# A nanobody on the strands of a DUF5666 domain

How do you grip a protein surface where charged and greasy side chains lie side by side? Covering a hydrophobic group usually pays, but covering its charged neighbor strips away water that the binder must make up for. That is the problem posed by our target, a bacterial DUF5666 domain-containing protein.

Here is the target: MSAFIRTIQGEIFGIDHNKKHFSLVVKEFRGGISQNKKIDFLLDANVGITDISNQQIKLVGLKADDKVEIGYIRDKSQRIAQSIKIIS

And here is the starting nanobody: EVQLLESGGGEVQPGGSLRLSCAASGFTFSSYMMSWYRQAPGKQREWVSTIFTSGTTLYAESVKGRFTISRDNAKNTLYLQMSSLRAEDTAVYYCARHPPGVSFPPDWLSPAVWGQGTLVTVKP

Computed backbone of the complex, before any changes:
């Protein structure tokens, strides 16, 4: 059984470089109502991180306020980021 | 010199409203994510709200629906409109500028520049 990769875009709120997790702010639509929501991600040990030019970068190259696209899987209640691309 | 100067604090009755301002100088205000924090007596400083350079806003659960963060980039000013104030909102409120890049040590929710604070007292 394979895990389905999901994608989402948002703005990085904060990064914990030591614990390898980060928070993303996304716009959530429910019943026609838009709200900003903070969601948390763990980083996969082999996460691929790329800048706007598709060059591989290290985690220290991500910062708060970056706009990103995240590829992730769900493992029960956790979101585990497989890829992160800086998009602006 | 980078400066953040808060104002607008004071005494207010429960259910009342206040508008806090933070005048920024010494940097390109529009290029920075900005936040409000608060510290009640004897407690750790806690995050209240953040506004991104995009204008996207985020709030702590305890203040959602009652507080509104905004910014006026032309006036280099950050605001916090507070309404439906409760005794639990009594604290010194701080304006904070987040760093634009990776820092050493880690930059998770650790603003590099703080204002002096403004006291908000909600009378019992």

Residues are numbered sequentially along each chain, without an antibody numbering scheme. Every structure and outcome here is a model's prediction, and none comes from an experiment.

The target's strands present hydrophobic F13 and V25 among acidic E11 and D65 and basic K38, while its loops contribute H17, K63 and A64. The nanobody meets this surface with its three binding loops, CDR1, CDR2 and CDR3, and some framework. We compare each design with the baseline, the best sequence so far, from which it is made.

## CDR3 near the target's H17

We begin with V102Y in CDR3, and the calculation favors it. The valine rests against the target's H17, whereas the tyrosine has no lasting partner on the target, so the contacts do not explain the gain. Y102 becomes part of the baseline.

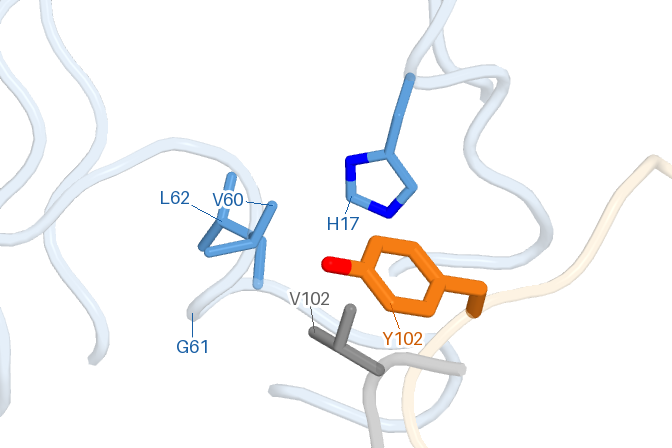
V102Y is shown near target residues H17, V60, G61 and L62, with the old side chain gray, the new one orange and the target's residues blue. Throughout, dashed lines are the polar contacts of just the one model drawn; the text counts only contacts that most of the models share.

At the same position, Y102I is disfavored. Neither side chain holds on to the target, although the binder's M33 loses its contact with the target's D65. Isoleucine and valine both branch at the beta carbon and both fare worse than tyrosine, so perhaps that shape suits this loop less well. We keep Y102.

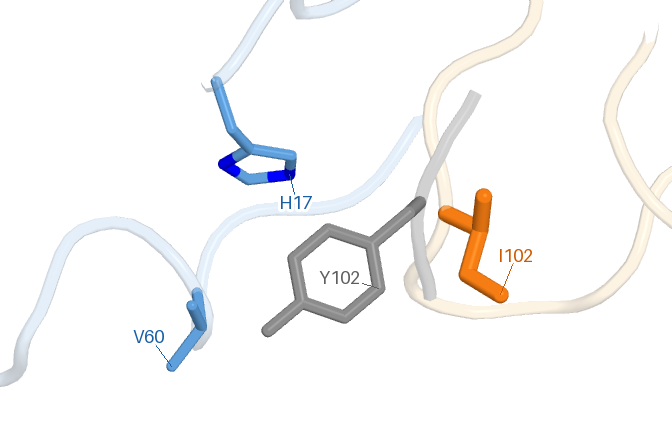
Y102I is shown with target residues H17 and V60.

## Around E11 and D65, and along CDR3

With F52L+F104L, in CDR2 and CDR3, the modelled interface deteriorates sharply. In the baseline, the binder's F52 lies against the target's E11, I12, F13, V25 and D65, while its F104 only grazes target residues G14, I15 and D16. With both leucines, the model cannot place the nanobody reliably. The well-surrounded ring at 52 is the likelier loss, but this pair cannot separate the two replacements. Neither is kept.

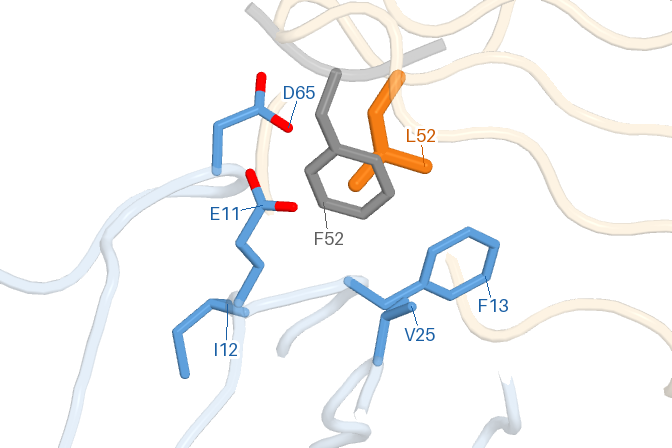
F52L is shown among target residues E11, I12, F13, V25 and D65.

M33L, in CDR1, is predicted to diminish binding. Leucine touches the same target residues as methionine, A64 and D65, so the partners alone give no explanation. Possibly the flexible, unbranched methionine settles against them more comfortably. M33 stays.

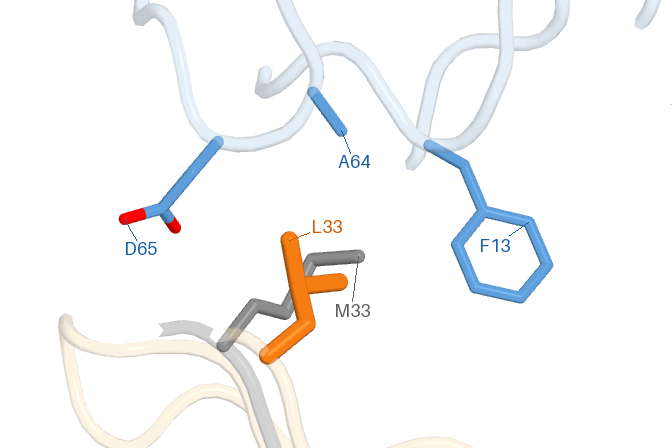
M33L is shown beside target residues F13, A64 and D65.

Next comes S54F+F104Y, which the calculation strongly disfavors. The binder's S54 in CDR2 hydrogen-bonds to the target's E11, and its F104 makes only glancing contact; the variant has no dependable pose. Phenylalanine at 54 would put a bulky ring beside a carboxylate and take away the hydroxyl that serves it. That is a plausible cause, though two things have changed. The baseline stands.

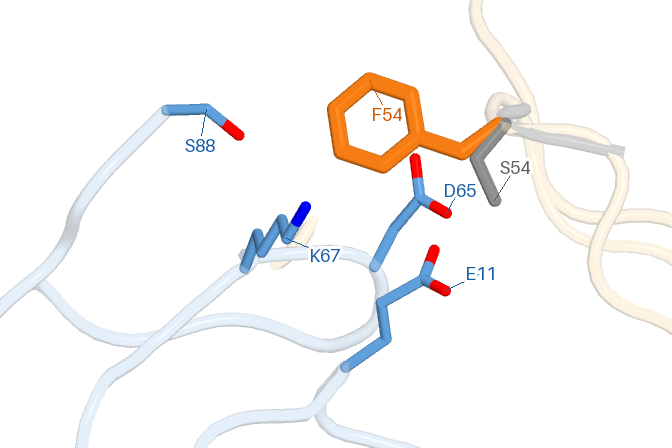
S54F is laid onto the earlier design's pose, with target residues E11, D65, K67 and S88.

Now take F104Y alone: the modelled interface is essentially unchanged in quality. The phenylalanine's light brush with the target's G14, I15 and D16 gives way to a tyrosine with no persistent contact. We retain F104, and we learn something about the previous pair. Since the tyrosine is tolerated, S54F is probably what did the damage.

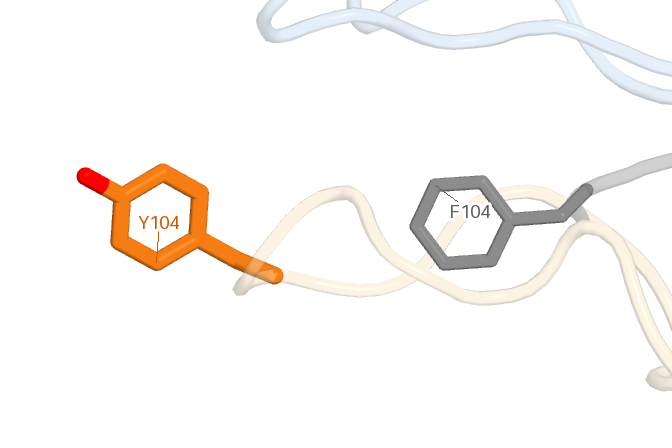
F104Y is shown with the old binder laid onto the new pose and no target residue close enough to draw.

The design F29I+W108M, changing CDR1 and CDR3, is predicted to boost binding. Neither position steadily touches the target before or after. The binder's W108 does lie against the target's I15 and D16 in the starting model, but that contact is already absent from this baseline. An indirect effect on loop shape is conceivable, and we cannot say which replacement matters. Both are carried forward.

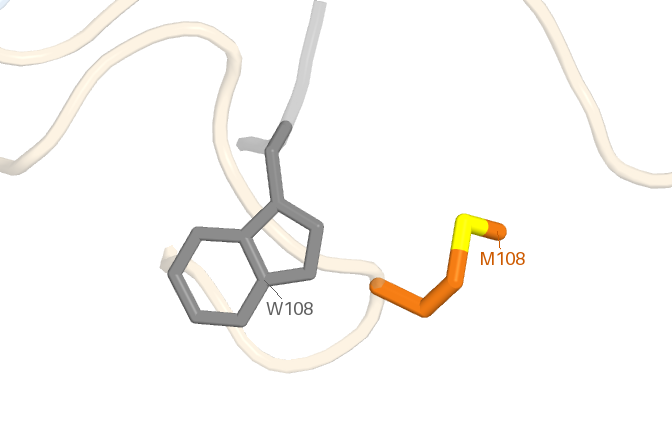
W108M is shown with the old binder laid onto the new pose, without any target residue near enough to include.

Back in CDR1, M33K is heavily disfavored by the calculation. Methionine now nestles against the target's F13, A64 and D65, and with lysine no convincing complex emerges. You might expect lysine to pair with D65, but partly burying a charge is costly unless the geometry is very good. Together with the leucine result, this suggests a preference for a chain that is both nonpolar and flexible. We keep methionine.

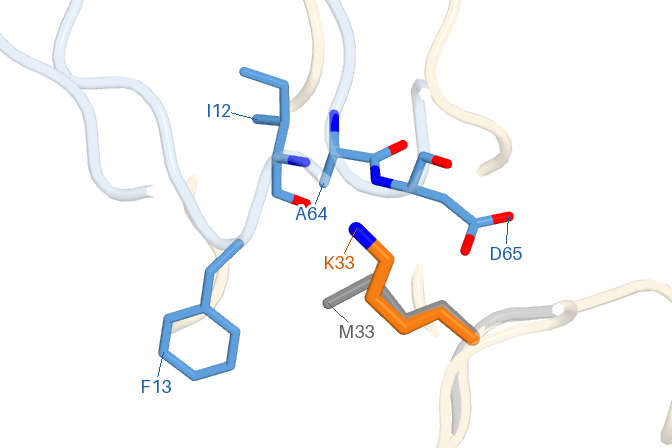
M33K is laid onto the earlier design's pose beside target residues I12, F13, A64 and D65.

T50I+F52E, both in CDR2, is predicted to diminish binding greatly. The binder's T50 leans on the target's F13, and its F52 spans the patch that includes F13, V25, E11 and D65. After the change, the nanobody's placement is uncertain. Glutamate would remove an aromatic surface and bring negative charge near two acids, a likely penalty, although T50I may contribute too. Both are dropped.

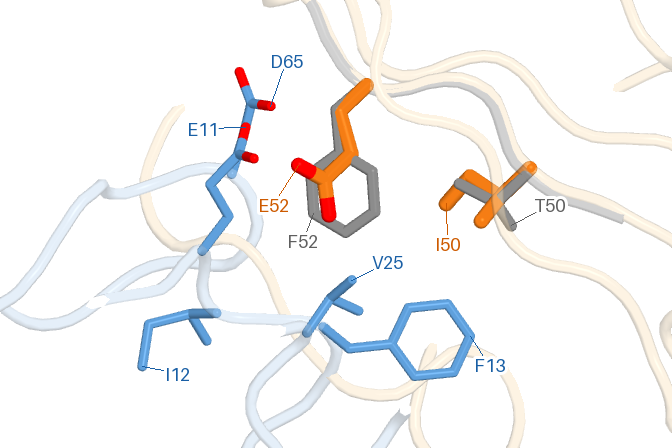
T50I+F52E is laid onto the earlier design's pose with target residues E11, I12, F13, V25 and D65.

## CDR3 beside K63 and I15

With G101N in CDR3, the modelled interface improves. Glycine hardly reaches the target's K63, while asparagine lies against it. Further along the loop, the binder's S103 gains a hydrogen bond to the target's H17, and its D107 gains contact with the target's F13 and a salt bridge to K38. Replacing a flexible glycine may steady the loop in a shape that presents these residues well. N101 joins the baseline.

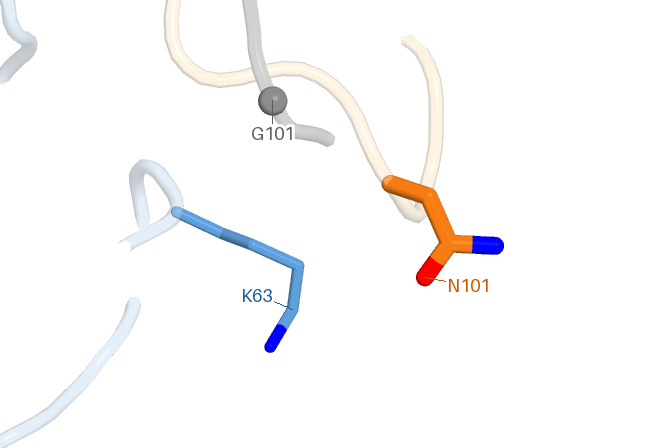
G101N is shown with target residue K63, the old binder laid onto the new pose.

Two residues along, S103G is strongly disfavored. Serine makes a backbone-to-backbone hydrogen bond with the target's I15, hydrogen-bonds to H17 and sits snugly against both. Glycine keeps only a faint touch on H17, and the binder's D107 comes away from the target's F13. Glycine could in principle make the same backbone bond, so its loss suggests that the serine side chain helps position the main chain. S103 stays.

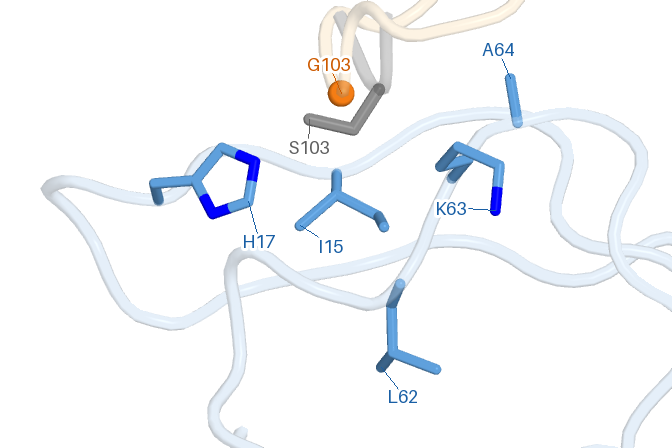
S103G is shown with target residues I15, H17, L62, K63 and A64.

## CDR2 and the strand face around F13

For T56S in CDR2, the prediction is a large drop in binding. Both residues hydrogen-bond to the target's E11, but only threonine also packs against it, and in the variant the binder's F52 loses contact with the target's I12. The two side chains differ by one methyl group, which apparently helps seat this part of the loop. We keep threonine.

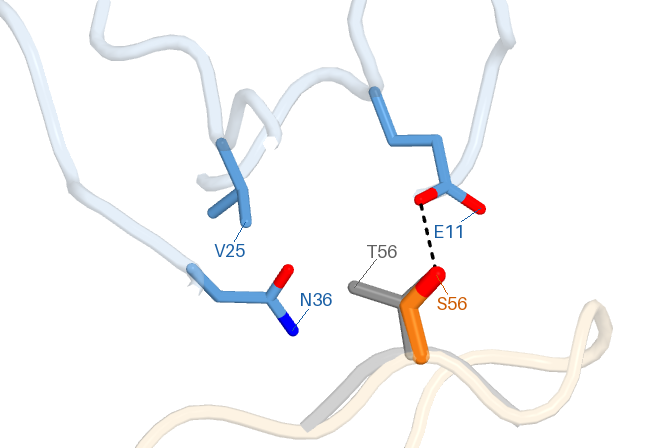
T56S is shown with target residues E11, V25 and N36.

Nearby, T53I makes the modelled interface deteriorate severely. Threonine presses against the target's D65 and hydrogen-bonds to it through both backbone and side chain. Isoleucine yields no trustworthy pose. It keeps the branched shape but lacks the hydroxyl, so it probably leaves the carboxylate facing hydrocarbon where it had a donor. T53 remains.

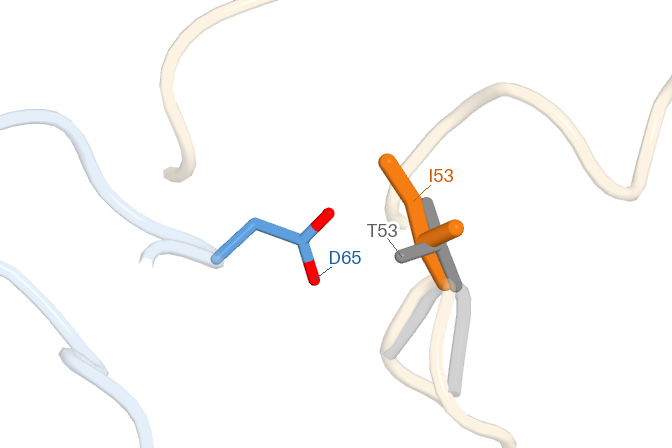
T53I is laid onto the earlier design's pose next to target residue D65.

The calculation disfavors T56G+D107S by a wide margin. In the baseline, the binder's T56 bonds to and covers the target's E11, while its D107 touches the target's F13 and pairs with K38. The model finds no settled arrangement for the variant. Glycine removes the hydroxyl and methyl at one site, and serine removes the charge at the other, so either could be responsible. Neither is retained.

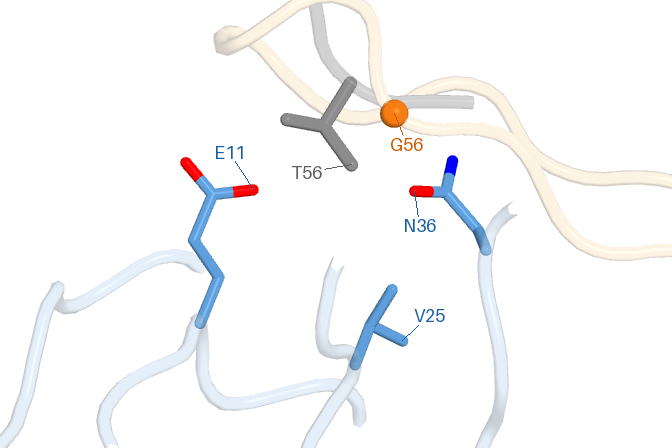
T56G is shown with target residues E11, V25 and N36.

T57N+D107W is expected to diminish binding substantially. The backbone hydrogen bond from binder position 57 to the target's N36 survives. Tryptophan lies against the target's F13 and K38 but cannot form the salt bridge. Elsewhere, the binder's T56 no longer packs against the target's E11, and its S103 loses the hydrogen bond to the target's H17. A large ring may be a poor exchange for the charge pair, but N57 could share the blame. The baseline is unchanged.

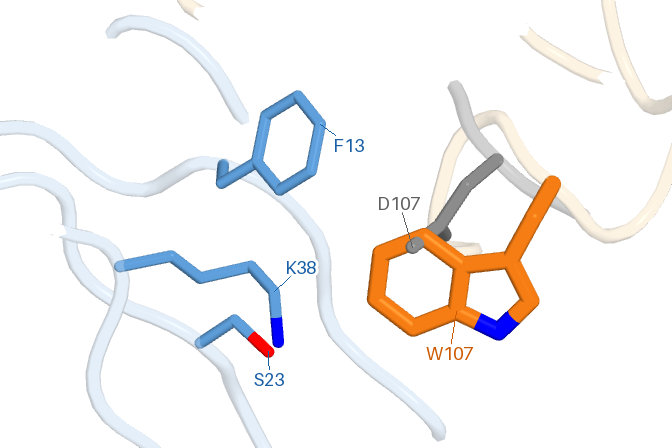
D107W is shown with target residues F13, S23 and K38.

With F52L on its own, the modelled interface deteriorates drastically. Phenylalanine contacts the target's E11, I12, F13, V25 and D65, and with leucine the nanobody has no well-defined position. Being hydrophobic seems insufficient here; the breadth of the flat ring probably matters. This replacement could also account for the result of F52L+F104L, although the baseline has since changed. F52 stays.

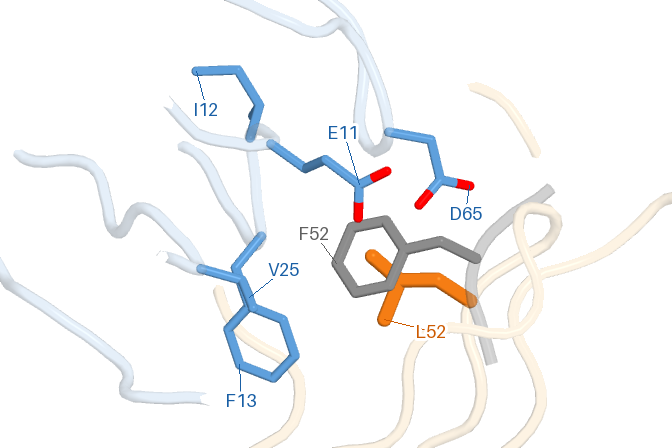
F52L is shown against target residues E11, I12, F13, V25 and D65.

## The interface as a whole

The best design overall is F29I+G101N+V102Y+W108M. The calculation favors it greatly over the start, and its predicted interface is moderately confident.

Its sequence is: EVQLLESGGGEVQPGGSLRLSCAASGFTISSYMMSWYRQAPGKQREWVSTIFTSGTTLYAESVKGRFTISRDNAKNTLYLQMSSLRAEDTAVYYCARHPPNYSFPPDMLSPAVWGQGTLVTVKP

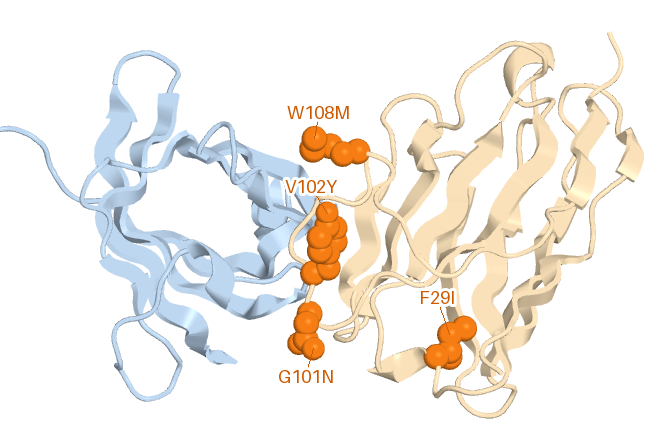
The whole final complex is shown with the target pale blue, the binder pale orange and the side chains that differ from the start as orange spheres.

So what does this target want? The predictions favor a hydrophobic center with well-placed polar groups around it. At the center, the binder's aromatic F52 covers the target's F13 and V25, helped by framework L58, while W47 and P106 also meet F13. Flexible, nonpolar M33 lies against the target's A64 and D65. Small hydroxyl side chains in CDR2 serve the target's acids: T53 for D65, and S54 and T56 for E11, with threonine preferred to serine at 56. The backbone of the binder's T57 bonds to the target's N36.

In CDR3, the predictions favor asparagine at 101 against the target's K63 and serine at 103 beside I15 and H17. Aspartate at 107 pairs with the target's K38, though it is never varied alone. Binder positions without steady contacts count too, with tyrosine favored at 102 and I29 and M108 favored as a pair.

On the same computed evidence, avoid giving up the ring at 52, putting leucine or lysine at 33, trading CDR2 hydroxyls for hydrophobic bulk, or placing glycine at 103.